We started from a 73-residue minibinder that sat with its second strand paired against a strand of the target and the face of its sheet covering a proline-rich loop. The target was a PRC-barrel domain-containing protein from Dermatophilaceae bacterium Sec6.4. Every structure and binding effect here was computed rather than measured.

The target sequence: MTHSDSATLYTLGDRGQAVDGSANDVRGREVRDKDGVGIGRVADLLIDDQEKKVRFLLVEHGGFLGFGDTKTLIPVDAVTKITEHEVFIDQSHERVASAPDYAPDLVDDRDHHTSVYSHYGHTPHWSHDYVSPPRLPFMNPPA

The starting binder: MIRRVRVWFIYEAYKNGSKEYILFPKDYEIDLSVENLDDLESDIEEKGWEEFAEEYPDEYDDDVSMTYYLSRQ

Co-folded model of the target and the binder:
């Protein structure tokens, strides 16, 4: 057997699930870099089914200056501020623009996730030394 | 003995009546040979308020609440 049974990440959209209450669902909010520059919108959330935690924002970048019509994953560990309409991250728009592109077959691809964490300088969530961000209502998966 | 500890601070703050959540991870080095738990918790809370005031000196209304989570490395 060449793969472990670690296929545990899924998108909320693929399961047709809603987050508890519309105010708790960050999908559709604009994503801004560390300087307030708009870089995309939250298209979906990637959920760890075993630990019931959001691990990544799936961000669509189409229509934003400096980006192609691409999607990338951004670790939730990079989130610094959340408002009613926006999500702010600890990265520059240049860093995001050079991130690995996402495709749907990568939803549970550990090598891709490793590249994303390495790109942003964050500890992978499966690492023994990982320190999880606190739970917030808008980062909780459906019950 | 000195240990590295990560603390996640969460601030619930208001700007023009609109609620914002601010997340701030901070790493500390703690000398366990001279610290006790009550002093440690008080120091962490003080540091959390200092960090918020330093980062956002005039940005939010006075009604700010803070919680923190201490997680072992």

Any residue I number above 73 belongs to the target, and all substitutions were in the binder. On the binder's second strand, Y21 and L23 made backbone hydrogen bonds with I82 and T80, while E20 lay against T83 and I22 against K81. On its first strand, R6, W8 and I10 met the loop running from V131 to L136, which Y69 on the third strand and the terminal Q73 also touched.

The first mutant was W8V, and computed binding went up. The tryptophan had covered S132, P133 and P134 and hydrogen-bonded to the S132 backbone, whereas valine made no lasting contact. The binder shifted, bringing its L23 against F138, its Y69 against V131 and its S18 into a hydrogen bond with E84. Perhaps the bulky ring had prevented a better overall fit. This became the running best.

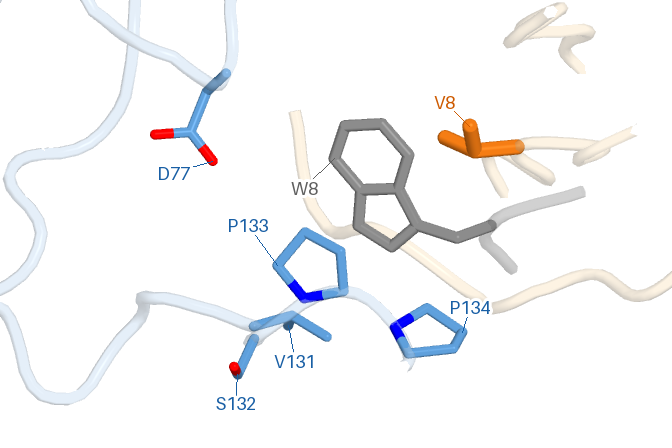
W8V beside target D77 and V131 to P134, with the old side chain in gray, the new one in orange and target residues in blue. Dashes in these pictures mark polar contacts in a single prediction; the text counts only contacts that most of the models share.

With E20F+Y21E+L23Y+Y69F, predicted affinity decreased sharply, and the binder could not be placed reliably. Three substitutions fell on the pairing strand, where Y21 had rested against I82, P137 and F138. A glutamate would plausibly suit that nonpolar patch poorly, but the blame could not be assigned to one substitution.

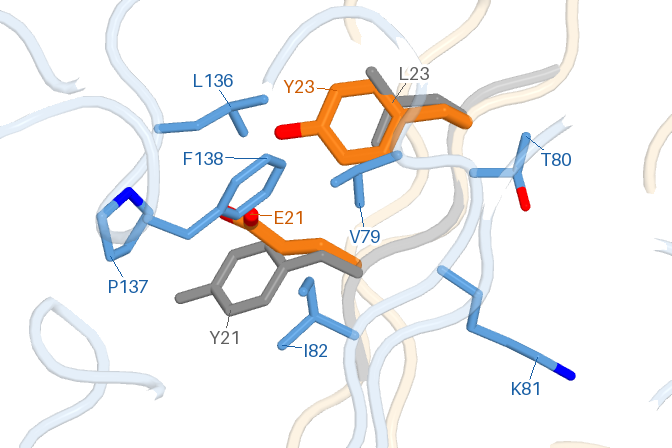
Y21E and L23Y, laid onto the earlier pose, near target V79 to I82 and L136 to F138.

L23G on its own was computed to be strongly unfavorable. The leucine had touched T80 and F138, and with glycine no convincing complex emerged. Glycine can still form backbone hydrogen bonds, so the likely costs were lost side-chain packing and a floppier pairing strand.

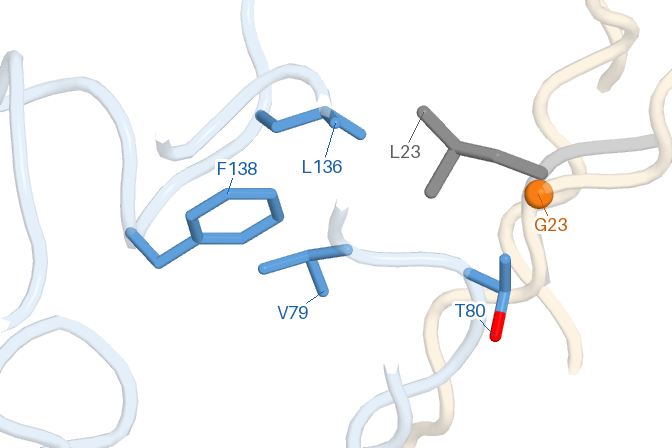
L23G with target V79, T80, L136 and F138.

Next door, I22M left computed binding essentially unchanged. Methionine lay against K81 as isoleucine had, suggesting that either nonpolar side chain could cover the lysine's hydrocarbon stem. The binder's K15 also came close to that like charge. The running best remained W8V alone.

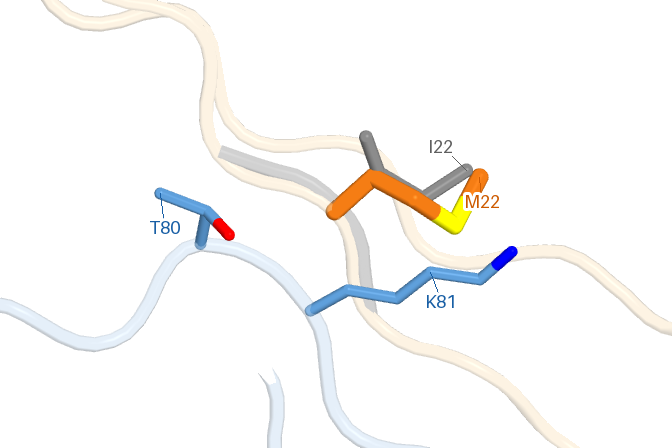
I22M next to target T80 and K81.

Then came I10L+D58G+Y69N, and the modelled interface improved. Leucine kept the contacts of I10 with P134 and L136, and binder loop position 58 had no steady contact either way. Y69 had leaned on V131, P133 and P134; asparagine still touched P134 and added hydrogen bonds to the backbone of S132 and P133. The binder's V8 also settled against V131 and P133, although its S18 lost E84 and its L23 lost F138. A small amide seemed well suited to the loop's exposed backbone, but this mutant alone could not establish that. All three substitutions were carried forward.

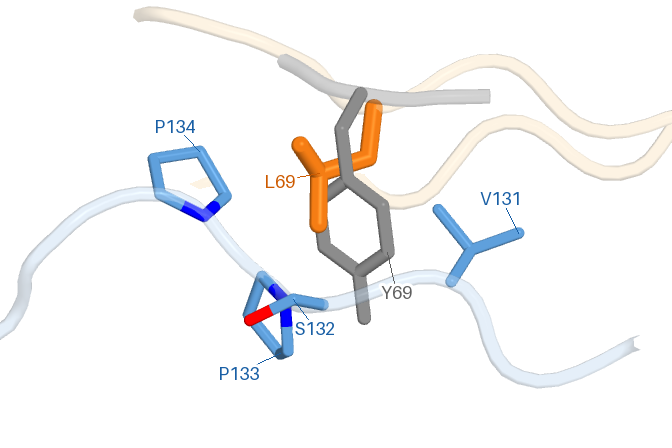
Y69L, laid onto the earlier pose, with target V131 to P134.

Let me put those last results in their proper order. Directly after I22M, while W8V alone was still the running best, came Y21D+Y69L+Q73I, and computed binding went down steeply. No dependable pose was found. Binder Q73 had made no steady contact, but Y21 and Y69 had both covered nonpolar target residues, and the new charge at position 21 was a reasonable suspect. That mutant was dropped, and only then did I10L+D58G+Y69N become the running best.

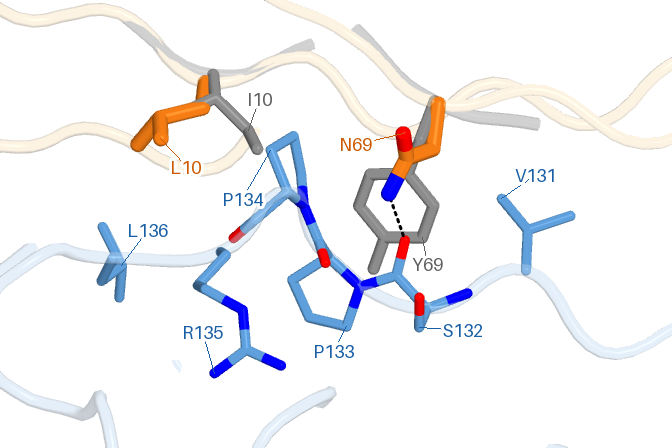
Y69N and I10L along target V131 to L136, with the old binder laid onto the new pose.

On that background, L23I made no appreciable difference to predicted affinity. Isoleucine preserved the backbone bond to T80 and the contacts with V79 and T80, and it also reached L136. The two isomers appeared interchangeable here, and leucine stayed.

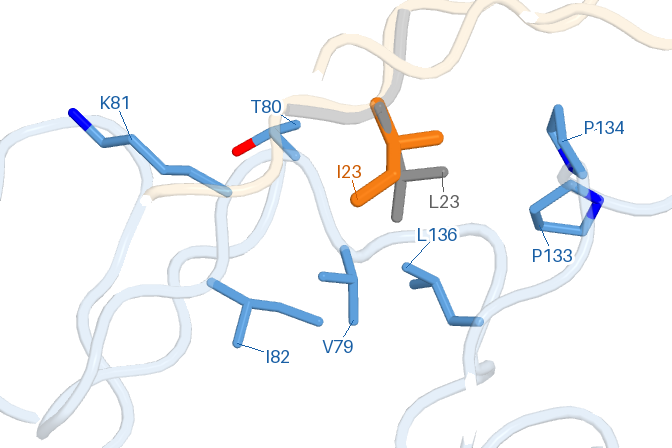
L23I among target V79 to I82, P133, P134 and L136.

Y60L, in a binder loop, was expected to reduce affinity. The tyrosine had only grazed K81, and leucine made no stable contact, while binder S18 regained its hydrogen bond to E84. These small changes did not explain the decline.

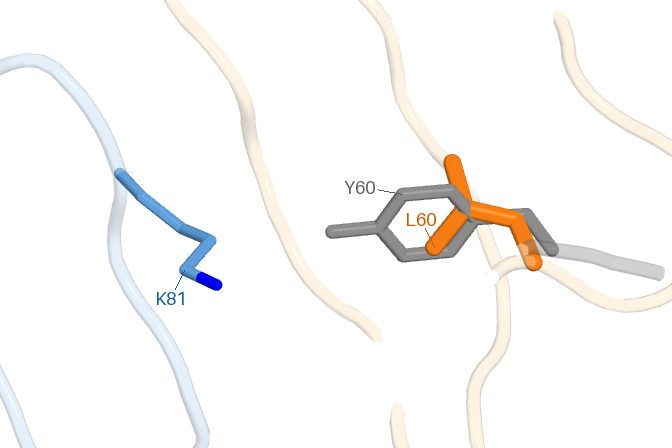
Y60L near target K81.

For L10I+L23A+V34N+Y68F, the modelled interface deteriorated badly. Binder positions 10, 34 and 68 met the target, or missed it, much as before. Alanine at 23 kept the backbone bond to T80 but no longer reached V79. Elsewhere, binder R6 and V8 let go of V131, and N69 lost its bond to P133. Together with the glycine result, this hinted that position 23 needed a sizeable side chain.

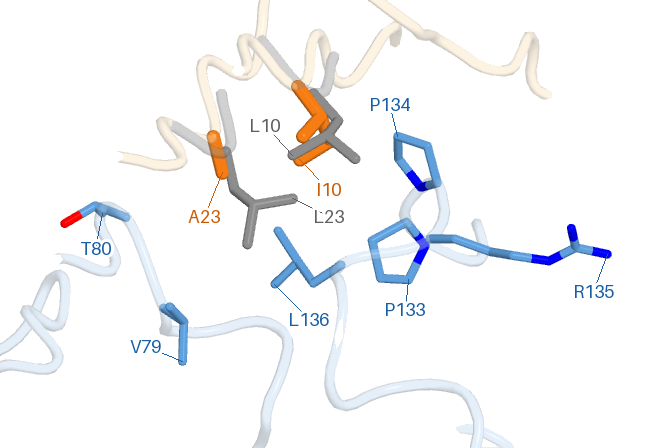
L23A and L10I with target V79, T80 and P133 to L136.

K19M+Y21F+N69P was computed to be highly unfavorable. Methionine gave up the lysine's faint contacts with I82, T83 and E84. Phenylalanine held the backbone bond to I82 but lost the tyrosine's contacts with L136 and P137. Proline, which has no side-chain amide and fits strands poorly, lost both hydrogen bonds made by N69. The binder shifted, and a new salt bridge from its E20 to K81 evidently did not compensate.

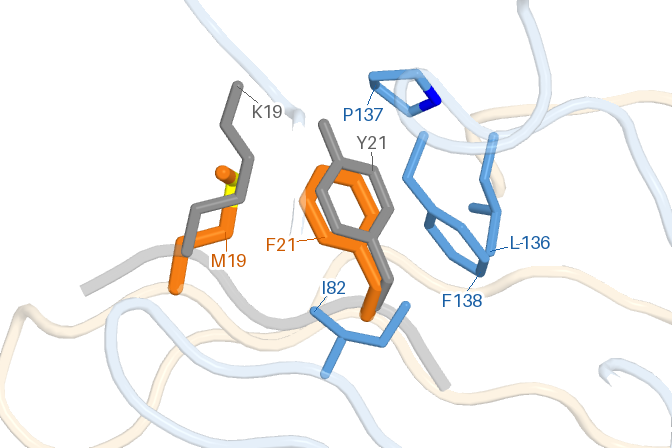
Y21F and K19M with target I82 and L136 to F138.

With L23Y, computed binding stayed about level. Tyrosine retained the contacts with V79 and T80, extended to P133, P134 and L136, and hydrogen-bonded to the R135 backbone. Binder E12 also gained a salt bridge to R135. However, binder L10 and Y21 both lost L136, so the ring may partly have displaced its neighbors. The substitution was not kept.

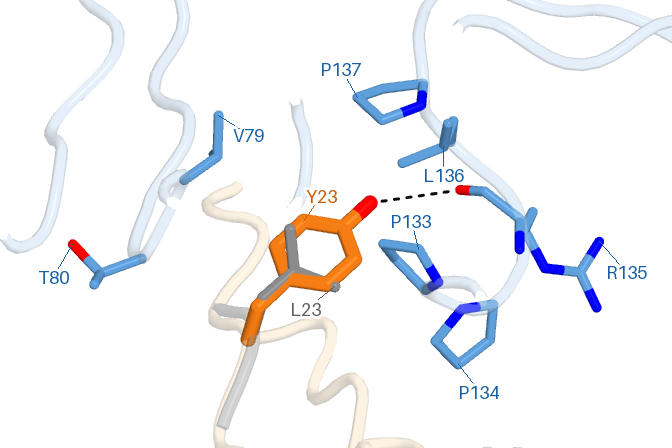
L23Y between target V79 and T80 and the stretch from P133 to P137.

The charge reversal E20K was expected to reduce affinity greatly. The glutamate had rested on T83, and with lysine there was no trustworthy placement of the binder. Recall that this glutamate had reached K81 in a shifted pose, so repulsion between two lysines was one possible explanation.

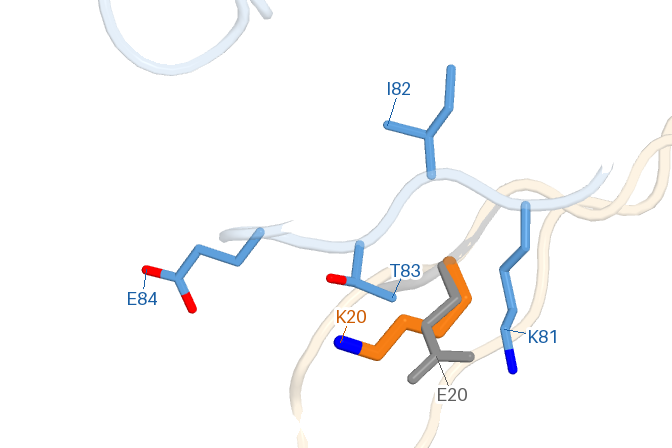
E20K, laid onto the earlier pose, beside target K81 to E84.

After V8D+E20F+Y21H+S71A, predicted affinity decreased by a wide margin, again without a reliable complex. Binder S71 had only brushed V131, but V8 had nestled against V131, P133 and P134, where an aspartate would probably be costly to bury. The mutant also removed the acid beside T83 and the tyrosine against L136 and P137, leaving several possible causes.

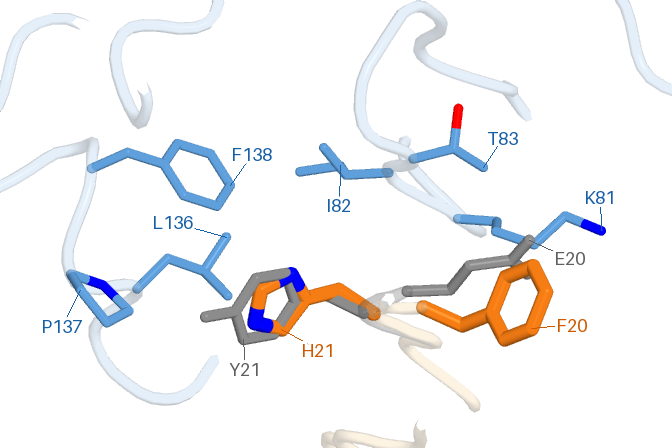
Y21H and E20F, laid onto the earlier pose, near target K81 to T83 and L136 to F138.

R6I+V8I+S71Y+Q73R sent computed binding down. Both isoleucines kept their predecessors' contacts with the target loop, tyrosine pressed more fully on V131, and the terminal arginine lost the glutamine's light touch on H128 and D129. The contacts offered no clear cause, though added bulk around V131 brought no net benefit in this combination.

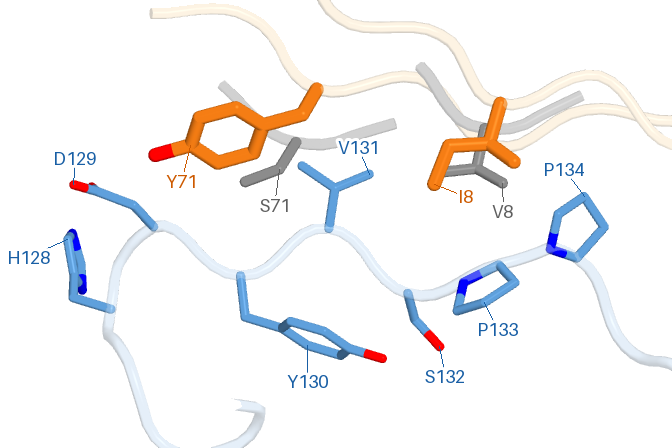
V8I and S71Y along target H128 to P134.

The reversion N69Y was computed to be unfavorable. Tyrosine still touched P134, but the hydrogen bonds to the backbone of S132 and P133 disappeared. Binder V8 also lost V131 and P133, and Y21 lost L136. This isolated one member of the earlier triple substitution and supported the asparagine, probably because it both bonded to the loop and left room for its neighbors.

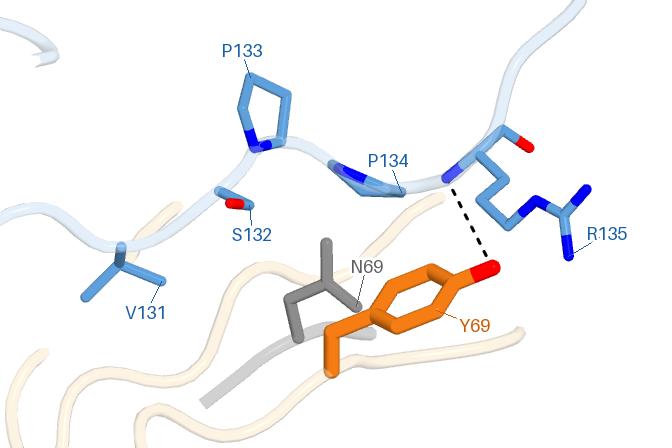
N69Y against target V131 to R135.

Next was L23I+P25R+T67E+S71N, and predicted affinity increased. Isoleucine maintained the pairing with T80. Further along that strand, P25 had made no steady contact, whereas arginine formed a salt bridge with D77 and a hydrogen bond to its backbone. On the third strand, E67 and N71 turned glancing contacts with P134 and V131 into firmer ones. Binder R6 left V131 for a hydrogen bond to T123 and a salt bridge with D129. The new charge pairs were an attractive explanation, especially as L23I alone had been neutral, but the other three substitutions were never separated. All four entered the running best.

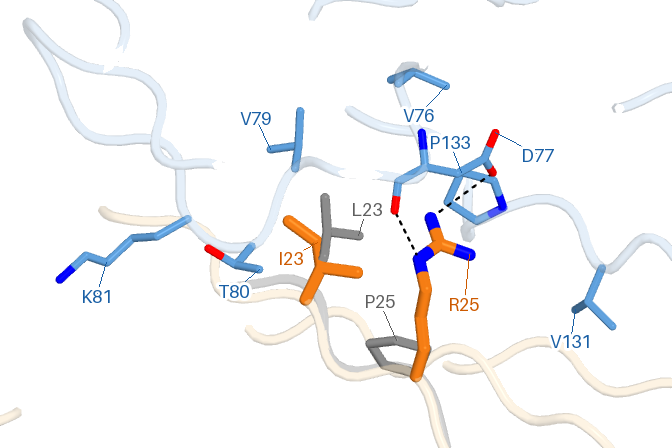
L23I and P25R with target V76, D77, V79 to K81, V131 and P133.

With L10A+K19R+I22F+N71T, the modelled interface deteriorated. Binder positions 19, 22 and 71 kept much the same contacts. Alanine at 10 still touched P134 but fell short of L136, and binder N69 lost its bond to P133. A looser hold on the loop may have been responsible.

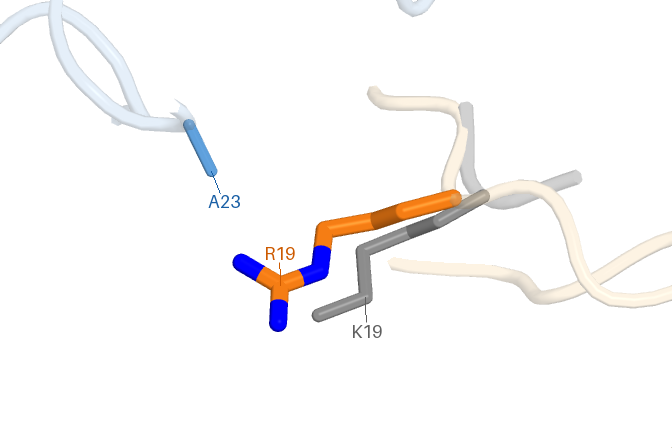
K19R with the target's A23.

V8W restored the original tryptophan, and computed binding went down. The ring kept the valine's partners, added D77 and S132, and hydrogen-bonded to the V131 backbone. Meanwhile, binder R25 lost its packing against D77 and its bond to that backbone, so the two side chains seemed to compete for space. On two backgrounds, then, the predictions preferred valine even though tryptophan touched more of the target.

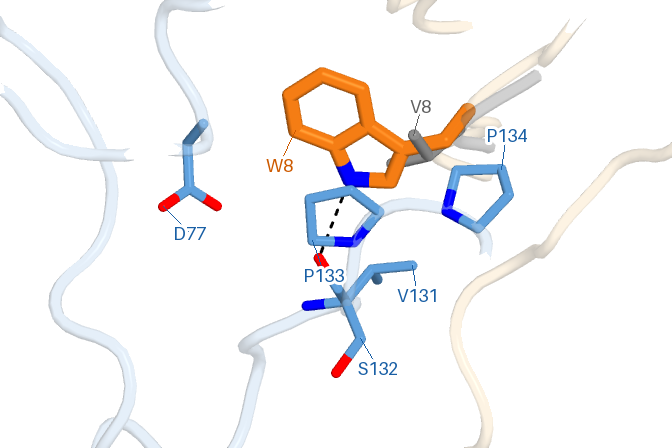
V8W beside target D77 and V131 to P134.

E51D+M66I+Y68F was expected to reduce affinity. Position 51 in the binder's helix and position 66 on its third strand had no steady target contact before or after, and position 68 only skimmed P134. Binder N69 lost its bond to P133 while R6 regained V131, so any effect was probably indirect.

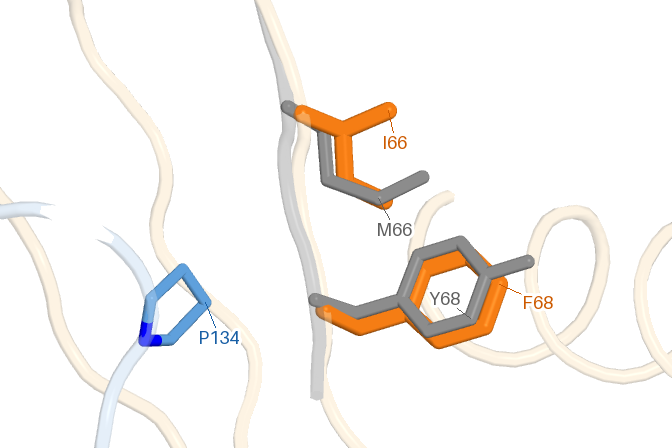
Y68F and M66I near target P134.

The best design overall therefore carried W8V+I10L+L23I+P25R+D58G+T67E+Y69N+S71N. Its interface was modelled with confidence, and its computed binding was far better than that of the starting design.

Its sequence: MIRRVRVVFLYEAYKNGSKEYIIFRKDYEIDLSVENLDDLESDIEEKGWEEFAEEYPGEYDDDVSMEYNLNRQ

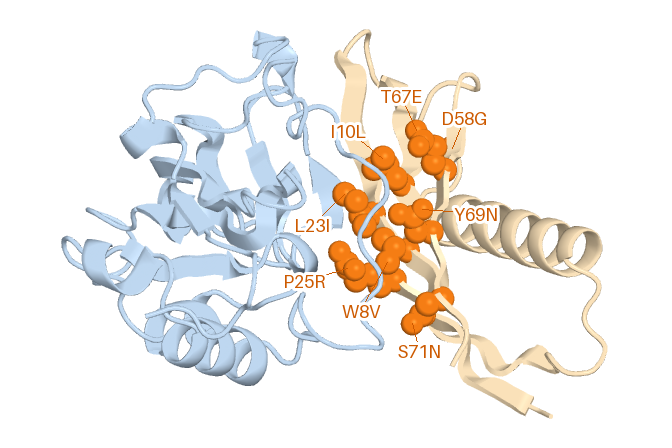
The whole final complex, with the target in pale blue, the binder in pale orange and side chains that differ from the start as orange spheres.

So what did this target want from a binder? The predictions favored a strand paired with the backbone of T80 and I82. Along that binder strand they favored glutamate at 20, tyrosine at 21, a nonpolar residue such as isoleucine or methionine at 22, and a substantial side chain at 23, where leucine, isoleucine and tyrosine did about equally well. Against the proline-rich loop, they favored a compact valine at 8, an aliphatic residue long enough to reach L136 at 10, and asparagine at 69 to bond with the backbone. Arginines at 25 and 6, facing D77 and D129, completed the best model, although their separate contributions were untested.

The predictions argued against tryptophan at binder position 8, lysine at 20, glycine at 23 and tyrosine at 69. Less directly, because the evidence came from combinations, they also disfavored acids at 8 or 21, alanine at 10 or 23, and proline at 69. In several of these models, a side chain's own contacts seemed to matter less than the room it left its neighbors to make theirs.